An aspartate stood out on the helical face of the target, its charge met by a lysine and an arginine of the starting nanobody and its flank covered by a phenylalanine. The target was the bifunctional inhibitor/plant lipid transfer protein/seed storage helical domain-containing protein of Manihot esculenta. All structures and outcomes described here were computed predictions of the interface, and none was tested by experiment.

The target sequence was: MKMMSLWGLGLALLVVTANQVHASVCPEVISALSPCHDFLVGSDQSPTSSCCVSAQNLNSGATDQPKRTHLCECFQQLIYILGIKVDKAKQLPTLCSIHNAVPVDPNVDCTK

The starting nanobody (VHH) was: QVQLQESGGGLVQAGSSLRLACAATGSIDSIYLMGWYRQAPGKQRGMVAIIKSSGRLFYADSVKGRFTISRDNAKNTVYLQMNSLKPEDTATYYCHALAYEEYGGSSRYTVYWGQGTQVTVSS

A model of the two together, with the target as the first chain:
């Protein structure tokens, strides 16, 4: 009896199940966008007032170019991590009356 | 900390169904949302379906009406029922969780990924 063959077949049927190590990506930006998440990923026509307040606070906190670059780069990463629709993200500043908003565009050069 | 374990992938013909499962263990009370992302070769990983702790559900436009996400709270498991599969659905499917966690005197969101399970849909 070839016990190694039966063991080999059994091991070959075991799919490797391993959890990936977690990663923290722009945690301050995720927290600030939490009230907006339903609008950004769903079909709601407009953001809530709590979303707009949070978005305004996030944008106004980017007071210099390094902070604006950081926020821009965070948006680019978070669009795919959070399932955000790009057209919704681009509309949010206008819908919330946010002026001089940090760009939300997966293809922009954030250093500009 | 949260651990995610996926199962249920495989090779199927177009028009078939598959059901993916993702069991969560560890600090599960901190989970804000869970869901499924997928990545085809040469493409960026993209959202497929999300279920938030509130019970709200969200889907990518390409899977609406064909895929259903659900949660079994007793097993801390999220399912993705994939019906009417197309070759375009071929990808590695990753379980995803976003947890709101305390670290020292501050709180943050932590992103968790499973290892991935392959779904291949042939013509």
């Amino acid at each position: 009896m070839k016990m190694m063959s039966l063991w080999g077949l059994g091991l070959a049927l075991l799919v490797v199940t391993a959890n990936q190590v977690h990663a923290s990506v722009c945690p301050e930006v995720i927290s600030a966008l939490s009230p907006c998440h339903d609008f950004l990923v769903g079909s709601d026509q407009s953001p809530t007032s709590s979303c707009c307040v949070s978005a305004q606070n996030l944008n106004s906190g980017a007071t210099d170019q390094p902070k604006r670059t950081h926020l821009c780069e965070c948006f680019q990463q978070l669009i795919y991590i959070l399932g955000i629709k790009v057209d919704k993200a681009k509309q949010l500043p206008t819908l919330c009356s946010i002026h001089n908003a940090v760009p939300v565009d997966p293809n922009v050069d954030c250093t500009k | 900390q949260v651990q995610l374990q996926e199962s249920g992938g495989g090779l199927v013909q177009a028009g078939s169904s598959l059901r993916l499962a993702c069991a969560a263990t560890g600090s599960i009370d901190s989970i804000y949302l869970m869901g499924w992302y997928r990545q085809a070769p040469g493409k960026q990983r993209g959202m497929v379906a999300i279920i938030k702790s509130s019970g709200r559900l969200f889907y990518a436009d390409s899977v609406k009406g064909r895929f259903t996400i659900s949660r079994d709270n007793a097993k801390n498991t999220v399912y993705l029922q994939m019906n009417s599969l197309k070759p375009e659905d071929t990808a590695t499917y990753y379980c995803h969780a976003l947890a709101y966690e305390e670290y020292g005197g501050s709180s943050r969101y932590t992103v968790y990924w499973g290892q991935g399970t392959q779904v291949t849909v042939s013509s």

Residues were numbered sequentially along each chain, not by an antibody scheme. The aspartate, Asp38, faced the binder's CDR2, while CDR3 reached target Ile30 and Ser31 and the framework met the target stretch from Tyr80 to Lys85. Each design was made from the best so far, termed the incumbent.

With L33F/T110I made, binding was predicted to be better. In CDR1, Leu33 had only grazed target His37, whereas Phe33 rested against both His37 and Leu82. In CDR3, Ile110 remained as peripheral as the threonine, although neighbouring Tyr109 gained a backbone hydrogen bond to target Ser24. The larger ring plausibly filled space between the target helices, but the mutations were not separated, and both were carried forward.

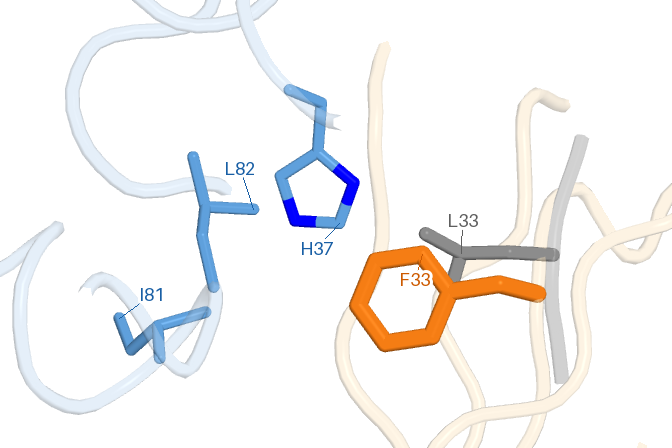
L33F is shown with target His37, Ile81 and Leu82, the old side chain in gray, the new in orange and the target residues in blue. In every panel, a dashed line is a polar contact in that particular model; only those that persist from model to model count as bonds in the text.

Introducing F33L/R108K lowered the predicted affinity, and the incumbent stood. The restored leucine lost target Leu82 and kept only a glancing contact with His37. Lys108 settled against target Pro27, where the arginine had merely brushed Ser24, but the pair was a net loss despite that new contact.

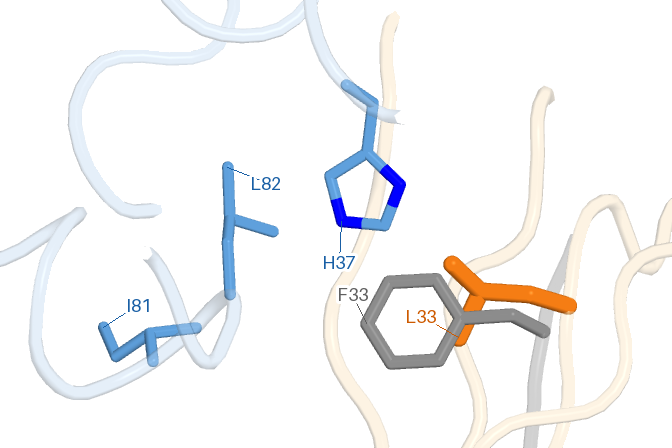
F33L is shown with target His37, Ile81 and Leu82.

Of the incumbent and the F58S variant, the better predicted binder was by far the incumbent. Phe58 of CDR2 had lain across target Asp38, Val41 and Gly42, and with serine the complex could not be modelled reliably. A small polar side chain presumably left that surface uncovered.

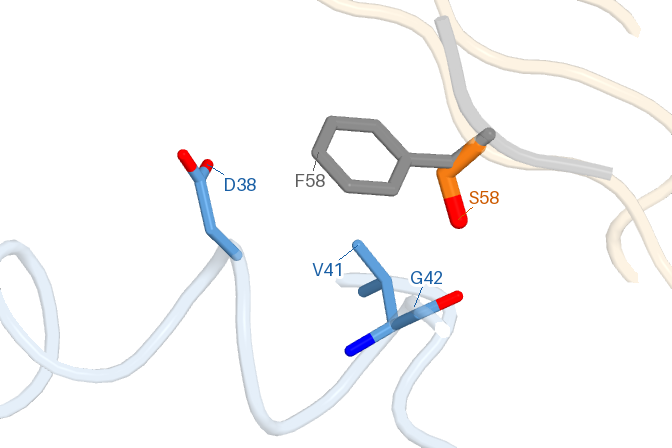
F58S, laid onto the earlier design's pose, is shown with target Asp38, Val41 and Gly42.

When Y32F was made, the computed binding improved, and the variant became the incumbent. Tyr32 of CDR1 had hydrogen-bonded to target Ser34. Without its hydroxyl, the ring packed against Ser34 and His37, and binder Lys52 also closed onto that histidine. Close packing appeared to be worth more here than the polar contact it replaced.

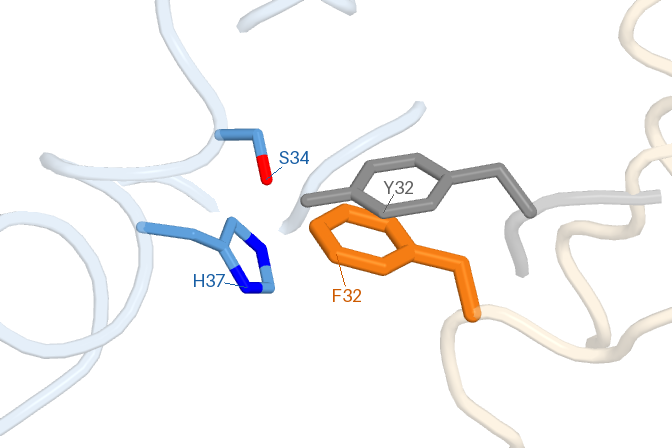
Y32F is shown with target Ser34 and His37.

Introducing R108K alone left the predicted affinity about the same, and it was not kept. The arginine's faint contact with target Ser24 gave way to a lysine with no consistent partner. This neutrality suggested that the earlier F33L/R108K design had suffered mainly from losing Phe33.

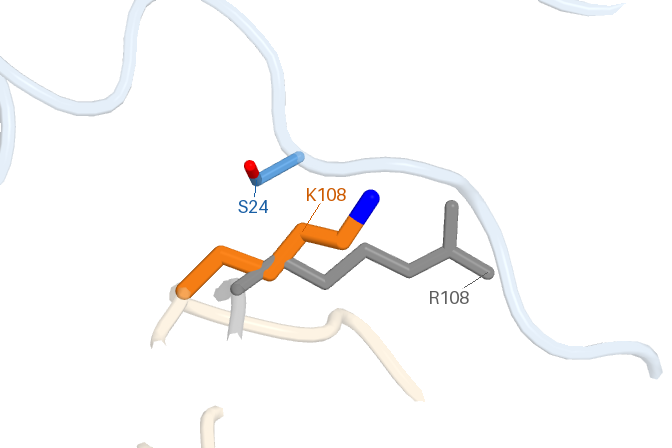
R108K is shown with target Ser24.

Between the incumbent and the F58L variant, the predictions strongly favored the incumbent. Leucine preserved the hydrophobic character of the position, yet no dependable binding arrangement emerged. The patch formed by target Asp38, Val41 and Gly42 may need a flat ring, which can lie close to the backbone that a glycine leaves exposed.

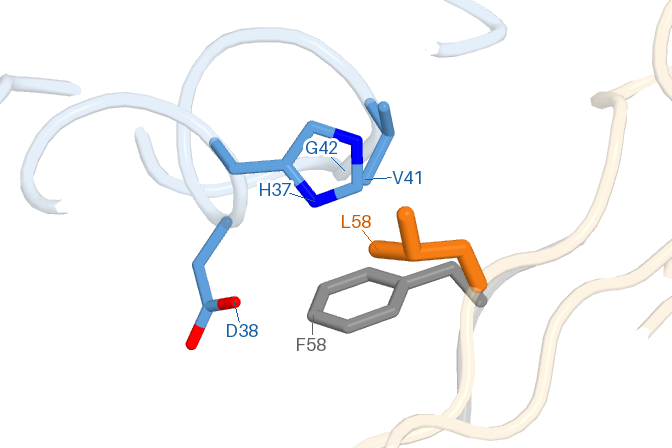
F58L, laid onto the earlier design's pose, is shown with target His37, Asp38, Val41 and Gly42.

With F33Y/H96L made, binding was expected to be far poorer, and the pair was discarded. Tyr33 kept target His37 but lost Leu82, while Leu96 could not reproduce the hydrogen bond from His96 to the backbone of target Ile81. Binder Tyr37 gained packing on Ile81 but lost its bond to the Gly83 backbone, and the links from binder Asp61 and Lys64 to target Lys85 and Ser43, respectively, also broke. The damage could not be assigned to either mutation alone.

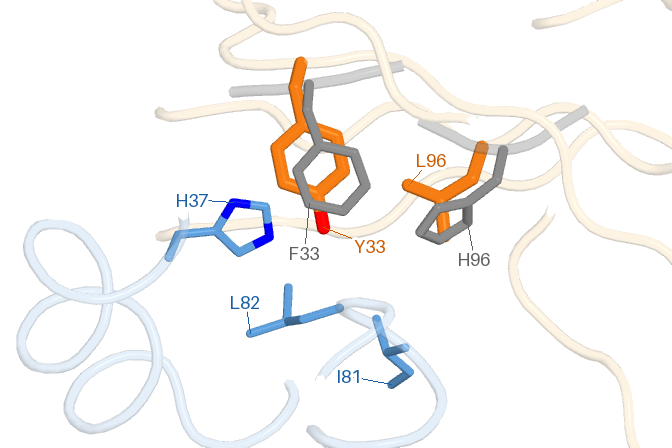
F33Y/H96L is shown with target His37, Ile81 and Leu82.

Introducing Y109D/Y112L sharply lowered the predicted affinity, leaving the incumbent in place. Tyr109 had packed against target Pro27 and Ile30 and hydrogen-bonded to Ser24 and Ser31, while Tyr112 had covered target Val21. The variant could not be placed with confidence. Removing both CDR3 rings and setting a charge beside nonpolar residues were each plausible causes.

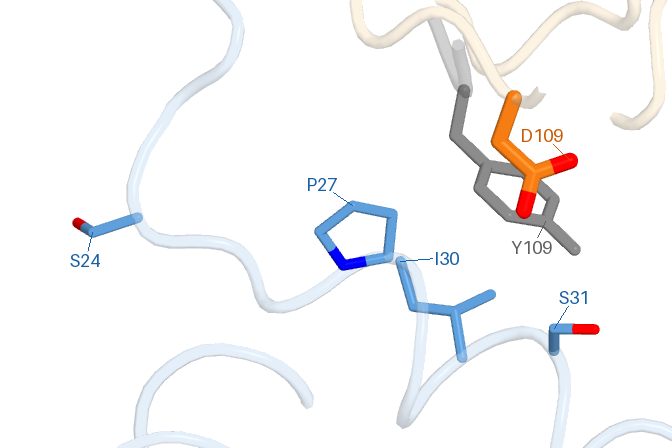
Y109D is shown with target Ser24, Pro27, Ile30 and Ser31.

Of the incumbent and the F58V/G104Y variant, the incumbent was modelled as much the better binder. Gly104 had made no lasting target contact, and the variant gave no trustworthy structure in which to judge its replacement. The result agreed with the other losses of the Phe58 ring, although Tyr104 may have contributed.

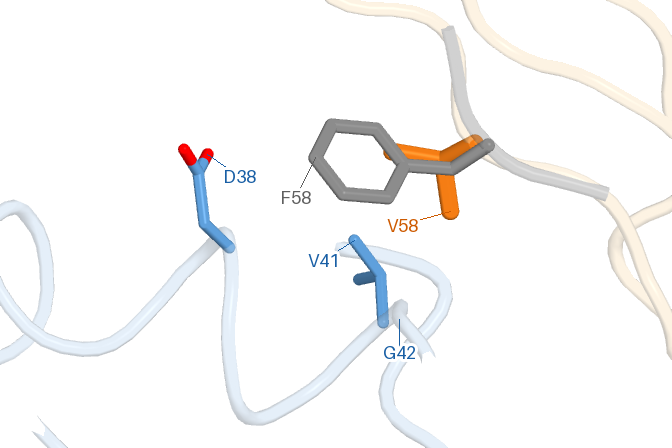
F58V, laid onto the earlier design's pose, is shown with target Asp38, Val41 and Gly42.

When R56F was made, predicted binding was far poorer, and the mutation was dropped. Arg56 of CDR2 had formed salt bridges with target Asp38 and Asp44. Phenylalanine offers these carboxylates neither a charge nor a hydrogen bond donor, which probably explained why no well-defined complex was found.

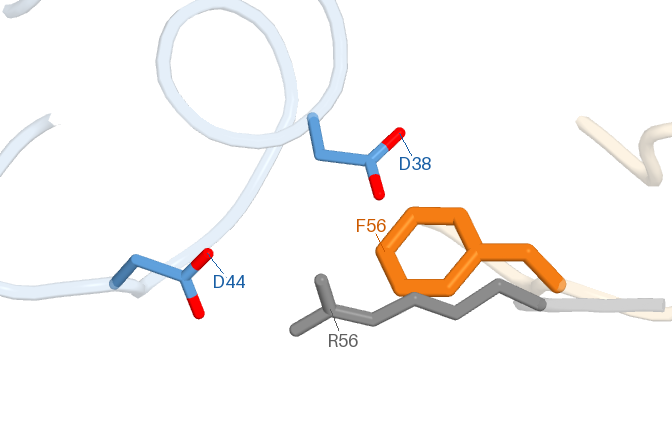
R56F, laid onto the earlier design's pose, is shown with target Asp38 and Asp44.

Introducing Y109N greatly reduced the computed affinity, so the tyrosine stayed. Asparagine retained the hydrogen bonds to target Ser24 and Ser31 and the contact with Ile30, but exchanged packing on Pro27 for a bond to its backbone. Binder Lys52 also ceased to pack against target His37. Hydrogen bonds apparently could not substitute for a broad aromatic surface.

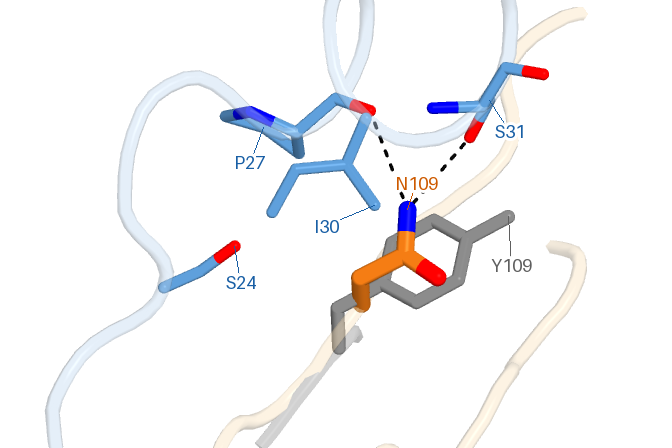
Y109N is shown with target Ser24, Pro27, Ile30 and Ser31.

Set against the I50Y/L98V variant, the incumbent remained the better predicted binder by a wide margin. Ile50 had lightly touched target His37, Val41 and Leu82, and Leu98 had skimmed target Ile30 and Leu82. The variant's placement was too uncertain to show whether the tyrosine crowded the interface or the shorter valine left a gap.

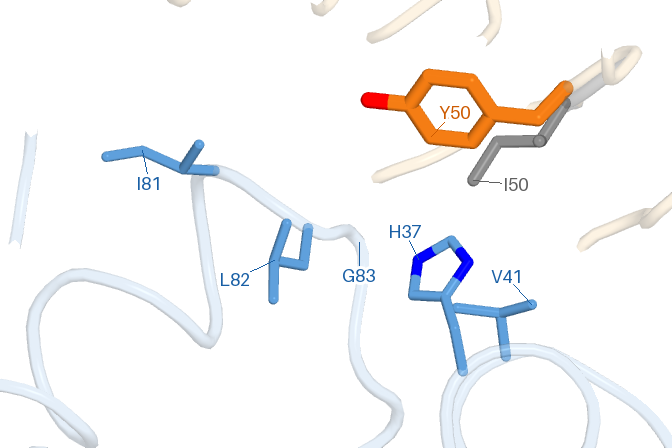
I50Y, laid onto the earlier design's pose, is shown with target His37, Val41, Ile81, Leu82 and Gly83.

With R56H made, binding was expected to be much weaker, and the arginine was retained. Histidine hydrogen-bonded to target Asp38, but the salt bridges to Asp38 and Asp44 were gone. A new bond from binder Tyr37 to the backbone of target Tyr80 did not compensate. Being shorter and mostly neutral, histidine was probably a poor partner for this acidic patch.

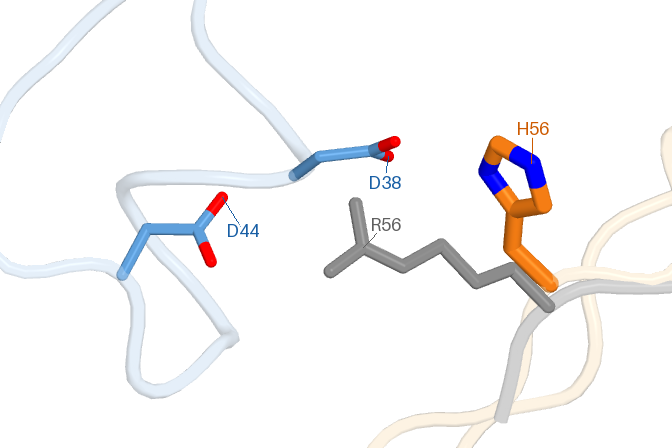
R56H is shown with target Asp38 and Asp44.

Introducing Y103R lowered the modelled affinity, and it was not adopted. Neither tyrosine nor arginine at this CDR3 position held a stable contact with the target, so the contacts did not explain the loss.

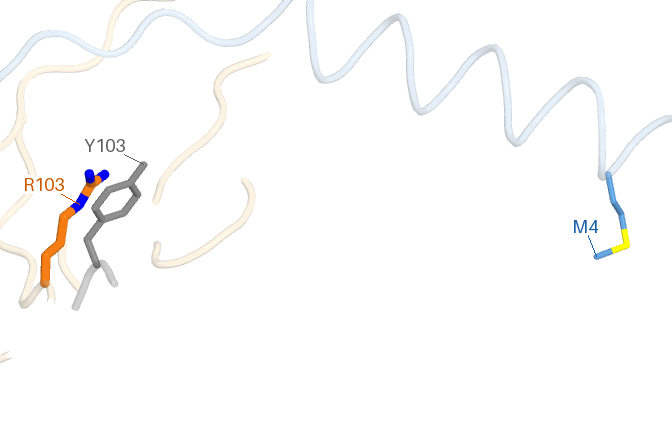
Y103R is shown with target Met4.

Of the incumbent and the R56K variant, neither was predicted to bind appreciably better, and the incumbent stayed. Lysine kept the salt bridge to target Asp38 while giving up that to Asp44. Taken with the phenylalanine and histidine results, this implied that a positive charge reaching Asp38 was the main requirement.

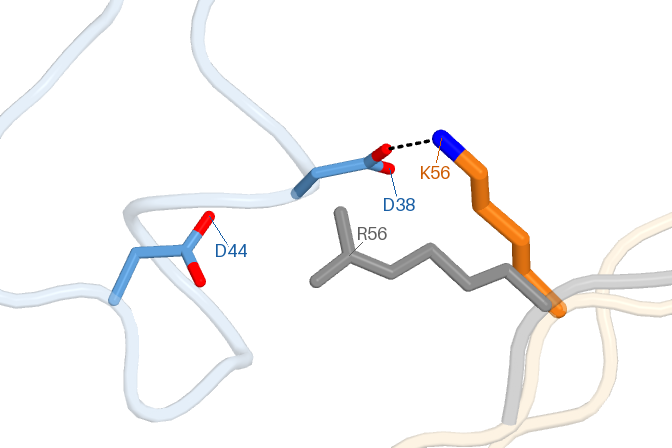
R56K is shown with target Asp38 and Asp44.

When R108A was made, predicted binding was comparable, and the incumbent was unchanged. Alanine lost the marginal contact with target Ser24 and found no other. Since both lysine and alanine were tolerated, neither length nor charge seemed to matter much at this position.

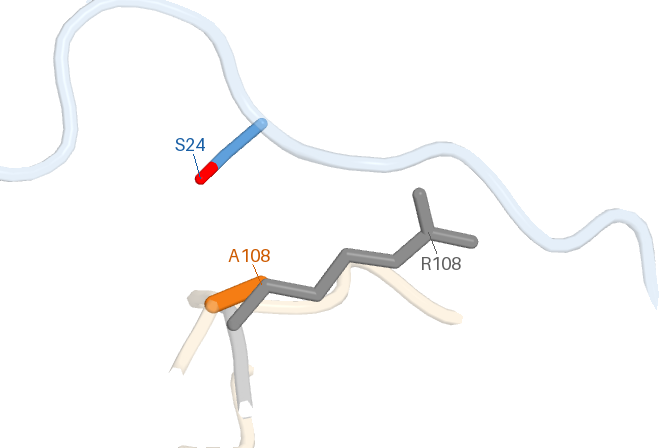
R108A is shown with target Ser24.

Introducing Y109W greatly raised the predicted affinity and gave a new incumbent. Tryptophan preserved hydrogen bonding to target Ser24 and Ser31 and packing on Pro27 and Ile30, while adding packing on Ser31 and a bond to the Pro27 backbone. Binder Gln1, Ile110 and Gln115 also came to rest on target Val21, Ala23 and Val16, respectively. The indole, a larger ring system with its own donor, seemed to combine the surface of tyrosine with the polar contacts seen for asparagine.

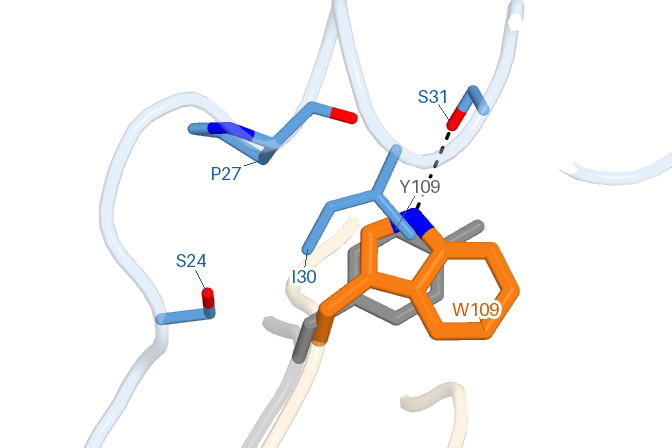
Y109W is shown with target Ser24, Pro27, Ile30 and Ser31.

Between this incumbent and the F33Y/L98I variant, the incumbent was computed to bind far better. Tyr33 again held target His37 without Leu82, although Ile98 now packed on Leu82, which Leu98 had only grazed. Binder Phe32 and Lys52 lost their packing on target His37, as did Ile50 on target Val41. New contacts from binder Arg56 to Asp38 and from Trp109 to Ser34 did not make up the difference. A hydroxyl may be unwelcome beside Leu82, but F33Y was never examined alone.

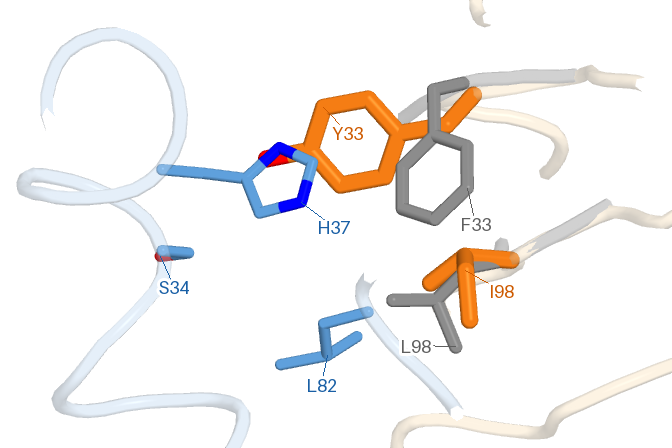
F33Y/L98I, with the old binder laid onto the new pose, is shown with target Ser34, His37 and Leu82.

The best design overall carried Y32F/L33F/Y109W/T110I. It was predicted to bind far better than the starting nanobody, and its interface was modelled with confidence.

Its sequence was: QVQLQESGGGLVQAGSSLRLACAATGSIDSIFFMGWYRQAPGKQRGMVAIIKSSGRLFYADSVKGRFTISRDNAKNTVYLQMNSLKPEDTATYYCHALAYEEYGGSSRWIVYWGQGTQVTVSS

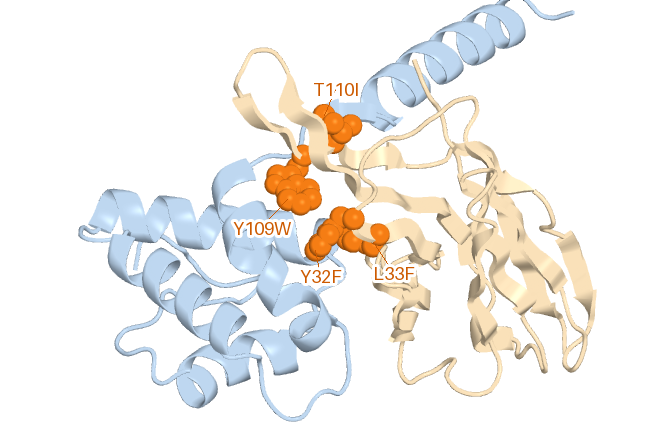
The whole final complex is shown with the target in pale blue, the binder in pale orange and the side chains that differ from the start as orange spheres.

Taken together, the predictions favored a binder that laid aromatic side chains along the target's helices. Tryptophan was preferred at binder position 109, against target Pro27, Ile30 and Ser31. Phenylalanine was preferred at 58 over target Asp38, Val41 and Gly42, at 32 against Ser34 and His37, and probably at 33 between His37 and Leu82. Position 56 needed a long, positively charged side chain, either arginine or lysine, facing target Asp38. The best design also kept the salt bridge from binder Lys52 to Asp38 and the hydrogen bonds from binder Tyr37 and His96 to the target backbone around Ile81, although none was tested in isolation. Position 108 tolerated both replacements tried.

The predictions disfavored smaller, non-aromatic residues at 58 or 109, even ones that were hydrophobic or retained hydrogen bonds, as well as loss of the charge at 56 and arginine at 103. Less certainly, because the evidence came from paired mutations, they also argued against tyrosine at 33 or 50.